# Designing an antibody Fv against PilT

The target is the twitching motility protein PilT from Acidaminobacter.

Target sequence: MFSLIAGNRGSGKTKTLIEMANERAKSSNGSSIFIDADKSHMYDLPHNVRYISTIELPLKTAEEFFGFVCGLMASDYDLENLYIDGIKKTMKGTEQDIYENVQRIEAFAEVNNVKVVATITCEEDEIPEALKKYIKA

Starting Fv, numbered sequentially along each chain: VH: EVQLVESGGGLVQPGGSLRLSCAASGFTSKFGVYHWVRQAPGKGLEWVASIIPFMGFTYYADSVKGRFTISADTSKNTAYLQMNSLRAEDTAVYYCARSDLFTEFDYWGQGTLVTVSS VL: DIQMTQSPSSLSASVGDRVTITCRASQSIDNYLAWYQQKPGKAPKLLIYSASRLQSGVPSRFSGSRSGTDFTLTISSLQPEDFATYYCQQHYDTPYTFGQGTKVEIK

All structures and binding effects here are computed predictions, and none has been measured.

## 1. VH F57Y and VL Y92W

What happens when both aromatic side chains grow?

Predicted affinity is much lower, and the starting design remains the baseline. In CDR-H2, VH F57 lies against target A6, E124, I127 and I135, while VL Y92 in CDR-L3 meets target K133. Either site may lack room, but the mutant has no reliable pose to show which.

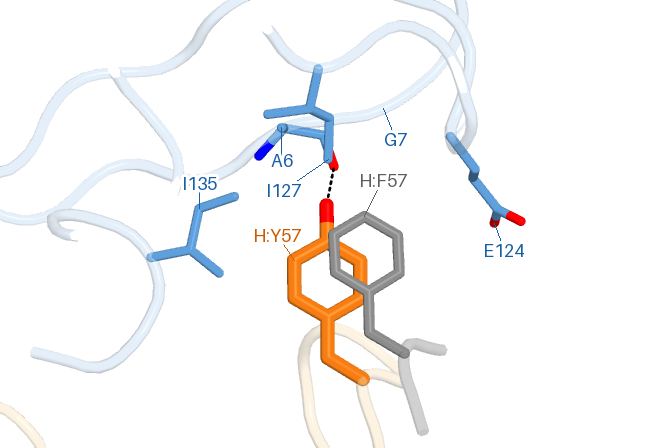
VH F57Y near target A6, E124, I127 and I135, with the old side chain gray, the new one orange and target residues blue. The close-ups each come from a single predicted structure, whose polar contacts are dashed; the description keeps to bonds found in a majority of the models.

## 2. VH S29R and F102V

How does lengthening a CDR-H1 residue while shortening one in CDR-H3 work out?

Predicted affinity is far lower. In the baseline, VH S29 hydrogen-bonds to target E23, and VH F102 nestles among target M1, R24, K115 and V117. Valine may leave that space underfilled, though the mutant cannot be placed with confidence and either substitution could be responsible.

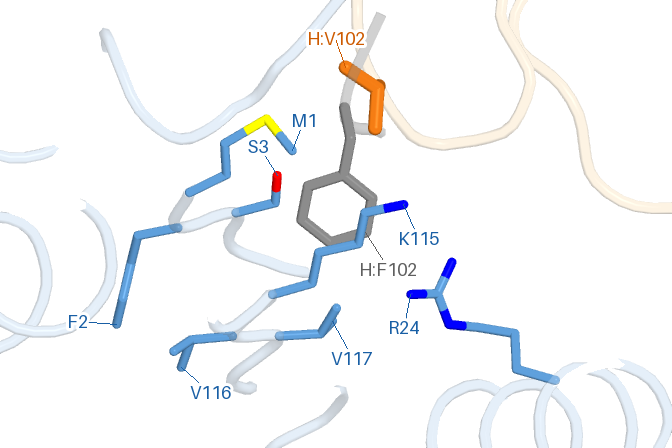
VH F102V, overlaid on the earlier pose, near target M1, R24, K115 and V117.

## 3. VH S50V and S99N

What follows from replacing these serines in CDR-H2 and CDR-H3?

The mutant has higher predicted affinity and becomes the baseline. Both serines graze target A137; VH N99 still does, while VH V50 makes no lasting contact. VH I52 shifts from target A137 to I135, VH F54 reaches target M20, and VH Y59 hydrogen-bonds to target E124, while VH V33 and H35 loosen from A137. The gain may be indirect and cannot be assigned to either substitution.

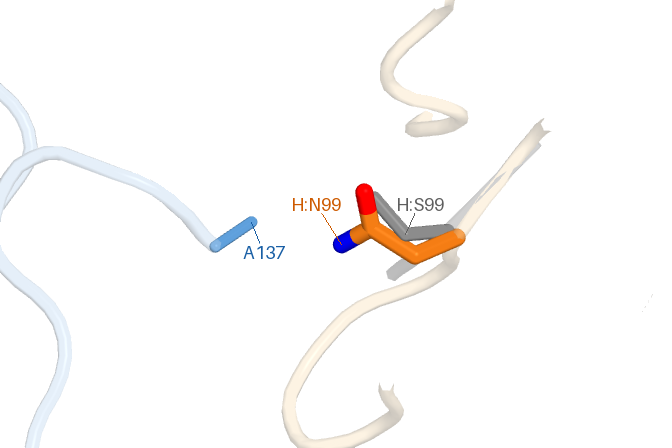
VH S99N beside target A137.

## 4. VH V33D

Does an acid suit this CDR-H1 position?

Here it leaves predicted affinity much lower. VH V33 only brushes target A137, whereas D33 meets target K136 without a salt bridge. CDR-H2 loses contacts with target M20, I135 and E124, gaining others with G12 and A6. In these surroundings, the carboxylate may be poorly compensated for shedding water.

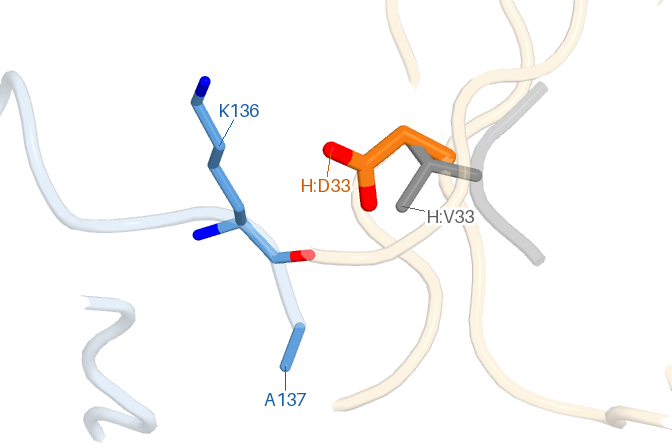
VH V33D with target K136 and A137.

## 5. VH K30R

Can arginine stand in for lysine in CDR-H1?

Predicted affinity is about the same, and the baseline keeps lysine. VH R30 fits less closely against target E19 but preserves the salt bridge to it, along with the backbone hydrogen bond to target E23. Either positive side chain seems adequate.

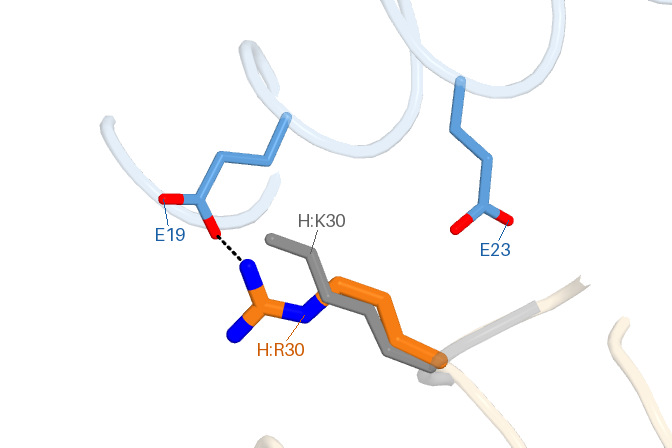
VH K30R with target E19 and E23.

## 6. VH L101F and VL Y92E

What do a new ring in CDR-H3 and an acid in CDR-L3 bring?

They bring lower predicted affinity. VH L101 touches target M20 and A137; F101 keeps M20 and trades A137 for S3, I5 and K136. Meanwhile, VH F102 loses target M1 and F2, perhaps crowded by the added ring. VL E92 touches target K133 as tyrosine does, but forms no salt bridge. Either substitution could carry the cost.

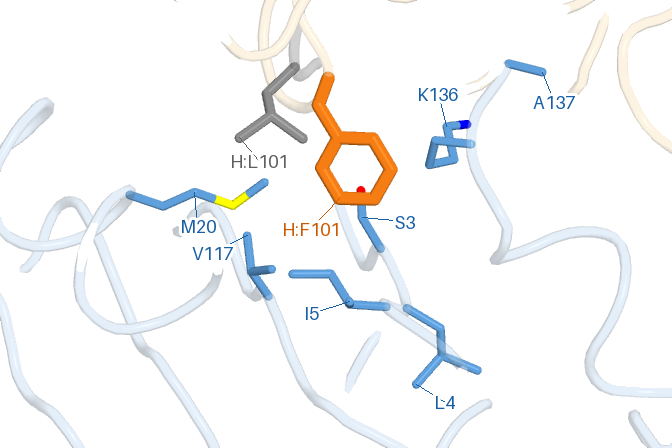
VH L101F among target S3, I5, M20, K136 and A137.

## 7. VH K30P and VL R53N

How does the Fv fare without these positive charges?

Its predicted affinity is far lower, with no dependable pose. The substitutions remove salt bridges from VH K30 to target E19 and from VL R53, in CDR-L2, to target E110. Proline may also distort CDR-H1, but these effects cannot be separated.

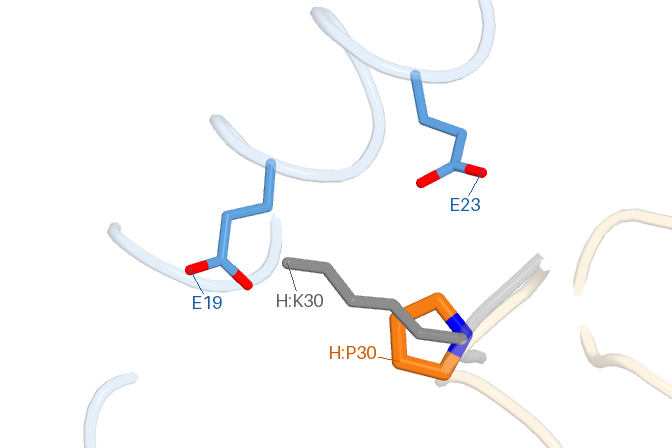
VH K30P near target E19 and E23.

## 8. VH F57R

What if arginine replaces this CDR-H2 ring?

Much lower predicted affinity results. Of the phenylalanine's target partners, A6, E124, I127 and I135, arginine retains only I127 and makes no salt bridge with E124. VL Y32 also loses target K136. This largely nonpolar patch appears to need a flat, hydrophobic side chain.

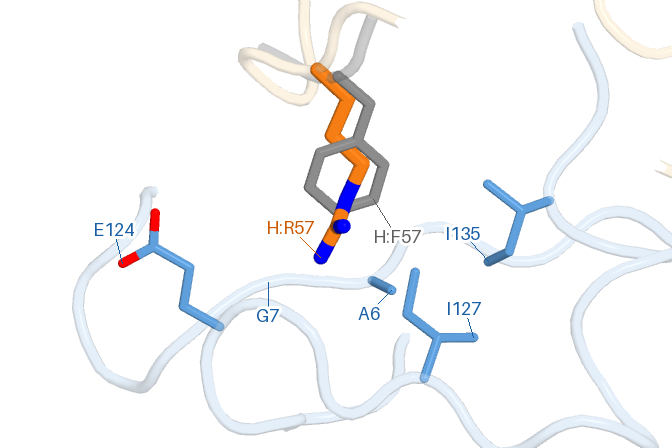
VH F57R among target A6, E124, I127 and I135.

## 9. VH K30D

What does reversing this charge do?

Predicted affinity is far lower. The salt bridge to target E19 disappears, the Fv adopts another pose, and VH D30 finds no stable partner. Repulsion from target E19 and E23 is a likely cause, consistent with arginine being tolerated.

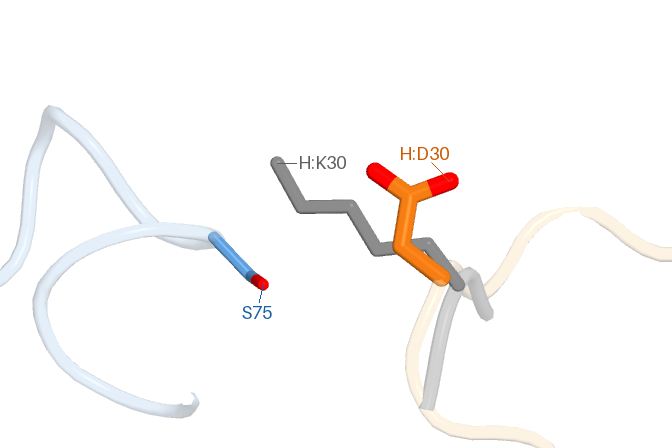
VH K30D near target S75, with the old binder overlaid on the new pose.

## 10. VH F102K and VL Y92W

How do lysine in CDR-H3 and tryptophan in CDR-L3 perform together?

The pair gives much lower predicted affinity. The Fv relocates: VH K102 meets target Y51, and VL W92 skims target K92 instead of K133. Lysine plausibly clashes in charge with target R24 and K115, which flank the baseline's ring, although VL Y92W may contribute too.

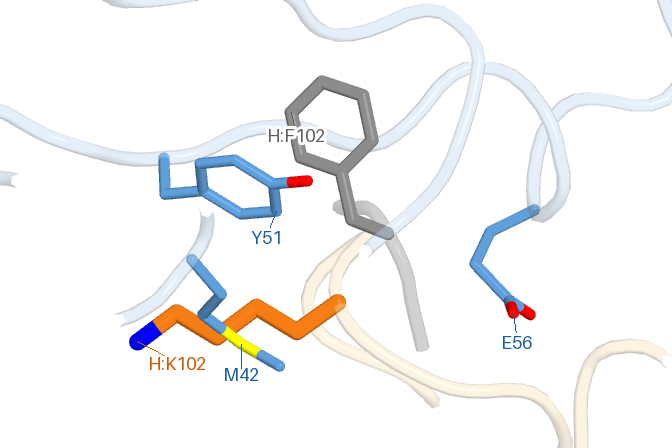
VH F102K near target M42, Y51 and E56, with the old binder overlaid on the new pose.

## 11. VL D93S

What comes of neutralizing this CDR-L3 residue?

Predicted affinity is higher, making this mutant the baseline. VL D93 sits near the similarly charged target E129, whereas serine makes no persistent contact. Relief of that repulsion is the simplest explanation. VH V33 also settles back against target A137.

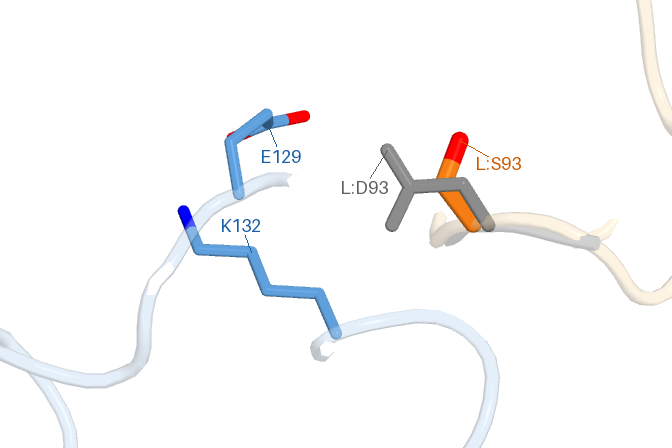
VL D93S near target E129 and K132.

## 12. VH V33D and L101I

How does aspartate fare alongside isoleucine in CDR-H3?

Predicted affinity is lower than the baseline's. VH D33 replaces valine's nonpolar contact with a hydrogen bond to the backbone of target A137. VH I101 keeps leucine's contact with target M20 and adds A137, while VH Y59 fits less closely against target E124. These contacts do not clearly explain the loss.

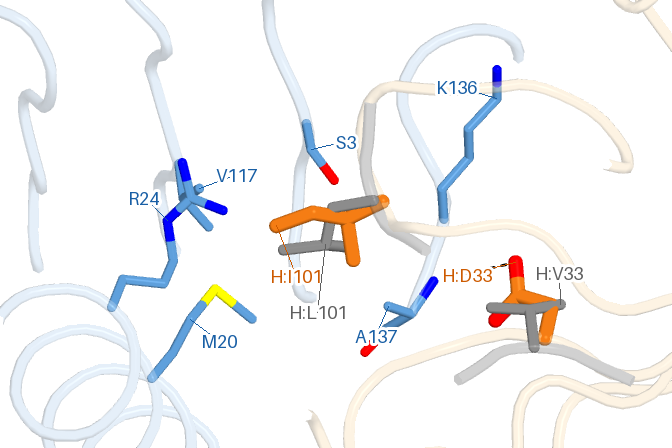
VH V33D and L101I near target M20, K136 and A137.

## 13. VH V33D

What does aspartate alone do on the baseline carrying VL S93?

This mutant's predicted affinity is much lower. VH D33 again hydrogen-bonds to the backbone of target A137, and VH F102 loses target S3. That bond apparently cannot offset confining a charge here. The loss is milder with VH L101I, suggesting that neighbors matter.

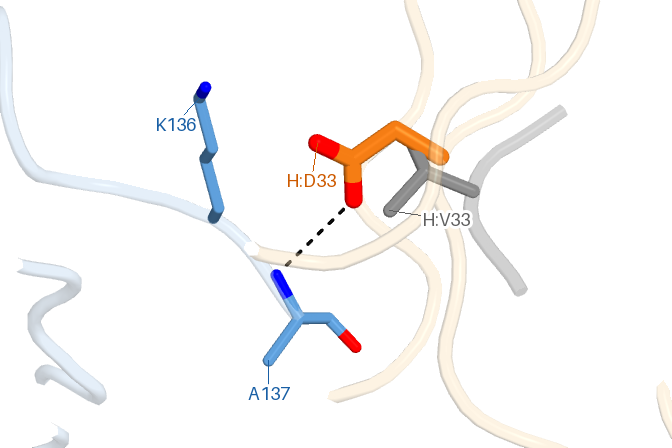
VH V33D beside target K136 and A137.

## 14. VH V33D and V50S

And if aspartate arrives with the original serine in CDR-H2?

Predicted affinity is higher, and both substitutions enter the baseline. VH D33 now rests against target A137 as well as bonding to its backbone. VH N99 also hydrogen-bonds to that backbone, and VH F54 gains target I5 and A137, although VH Y59 releases target E124.

Neither valine nor serine at VH 50 holds a steady target contact. Still, V50S is the only difference from the previous mutant, so the smaller, polar serine may give aspartate room or a more suitable environment. V50S is untested alone on this background.

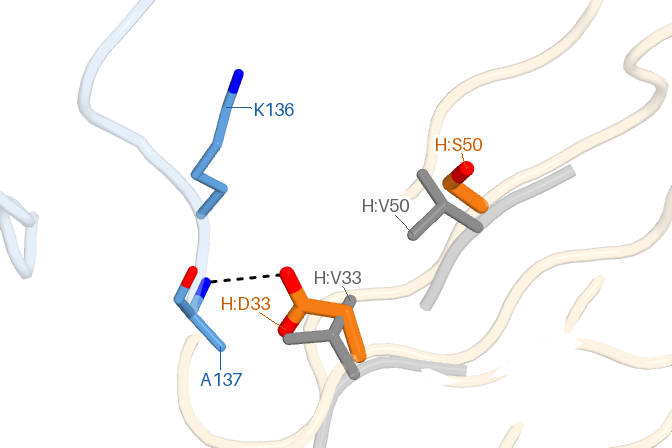
VH V33D and V50S near target K136 and A137.

## 15. VH N99E and L101I

What is the effect of these CDR-H3 substitutions?

Predicted affinity ends up far lower. VH E99 exchanges asparagine's hydrogen bond to target A137 for a salt bridge with target K136. VH I101 keeps target M20 and gains S3, but loses R24 and A137. Backbone hydrogen bonds from VH F102 to target A137 and VL H91 to target K136 also vanish. The salt bridge seems poor compensation, though neither substitution is isolated.

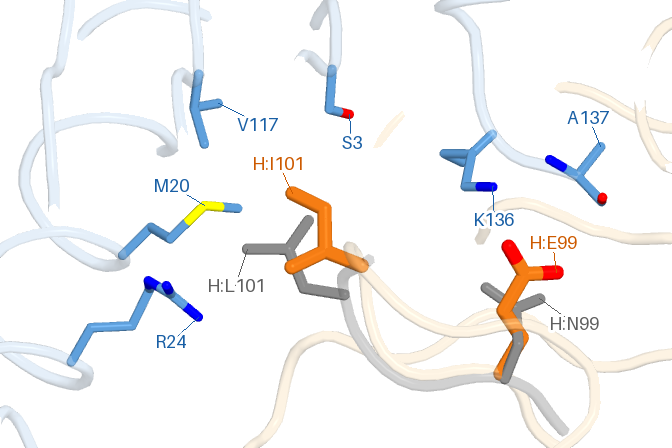
VH N99E and L101I near target M20, R24, K136 and A137.

## 16. VH D33Y and F102V

What if CDR-H1 gains a ring while CDR-H3 loses one?

Predicted affinity is much lower, and no trustworthy pose emerges. Tyrosine removes the carboxylate bonded to target A137, while valine removes the ring lying against target M1, F2, S3, R24 and K115–V117. Either loss could be decisive.

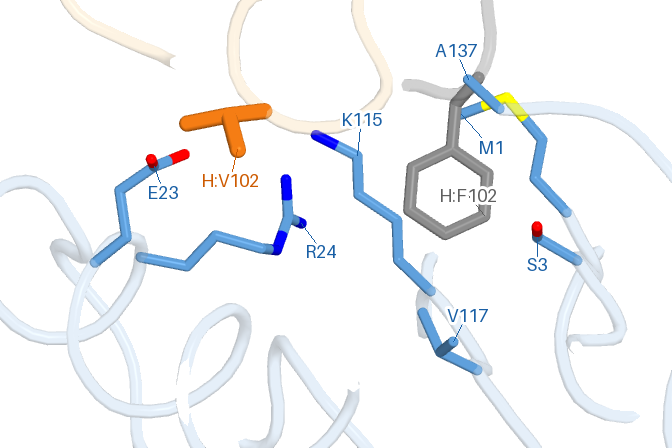
VH F102V, overlaid on the earlier pose, near target M1, S3, R24, K115 and V117.

## What the predictions favor

The best design is mutant 14, with a confidently modelled interface and much higher predicted affinity than the start. Its net substitutions are VH V33D, VH S99N and VL D93S.

Final Fv: VH: EVQLVESGGGLVQPGGSLRLSCAASGFTSKFGDYHWVRQAPGKGLEWVASIIPFMGFTYYADSVKGRFTISADTSKNTAYLQMNSLRAEDTAVYYCARNDLFTEFDYWGQGTLVTVSS VL: DIQMTQSPSSLSASVGDRVTITCRASQSIDNYLAWYQQKPGKAPKLLIYSASRLQSGVPSRFSGSRSGTDFTLTISSLQPEDFATYYCQQHYSTPYTFGQGTKVEIK

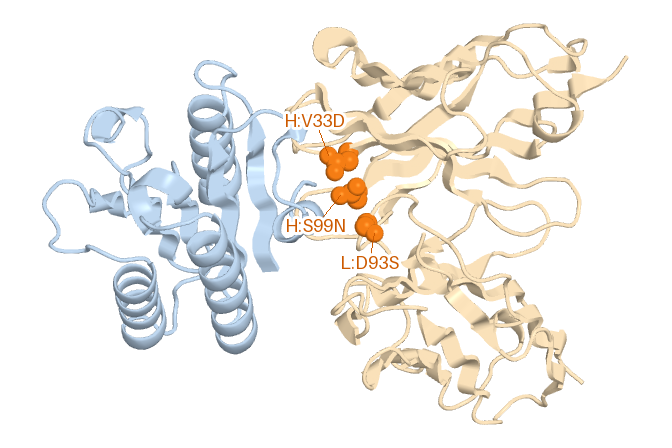
The final complex, with the target pale blue, the Fv pale orange and side chains differing from the start as orange spheres.

The predictions favor hydrophobic VH side chains across the interface: F57 against target A6, I127 and I135, L101 against target M20, and F102 against target M1–S3 and K115–V117. The evidence for the latter two comes only from double mutants. VH F31, F54 and M55 add untested contacts.

Around that core, VH 30 suits lysine or arginine facing target E19, and VL 93 suits neutral serine near target E129. VL R53 and D30 pair with target E110 and K133, respectively. Target A137, at the end of this sequence, takes backbone hydrogen bonds from VH D33 and N99, with D33 favored only alongside VH S50.

Avoid acids facing target E19 or E129, arginine at VH 57, loss of the VH F102 ring, and VH D33 combined with V50.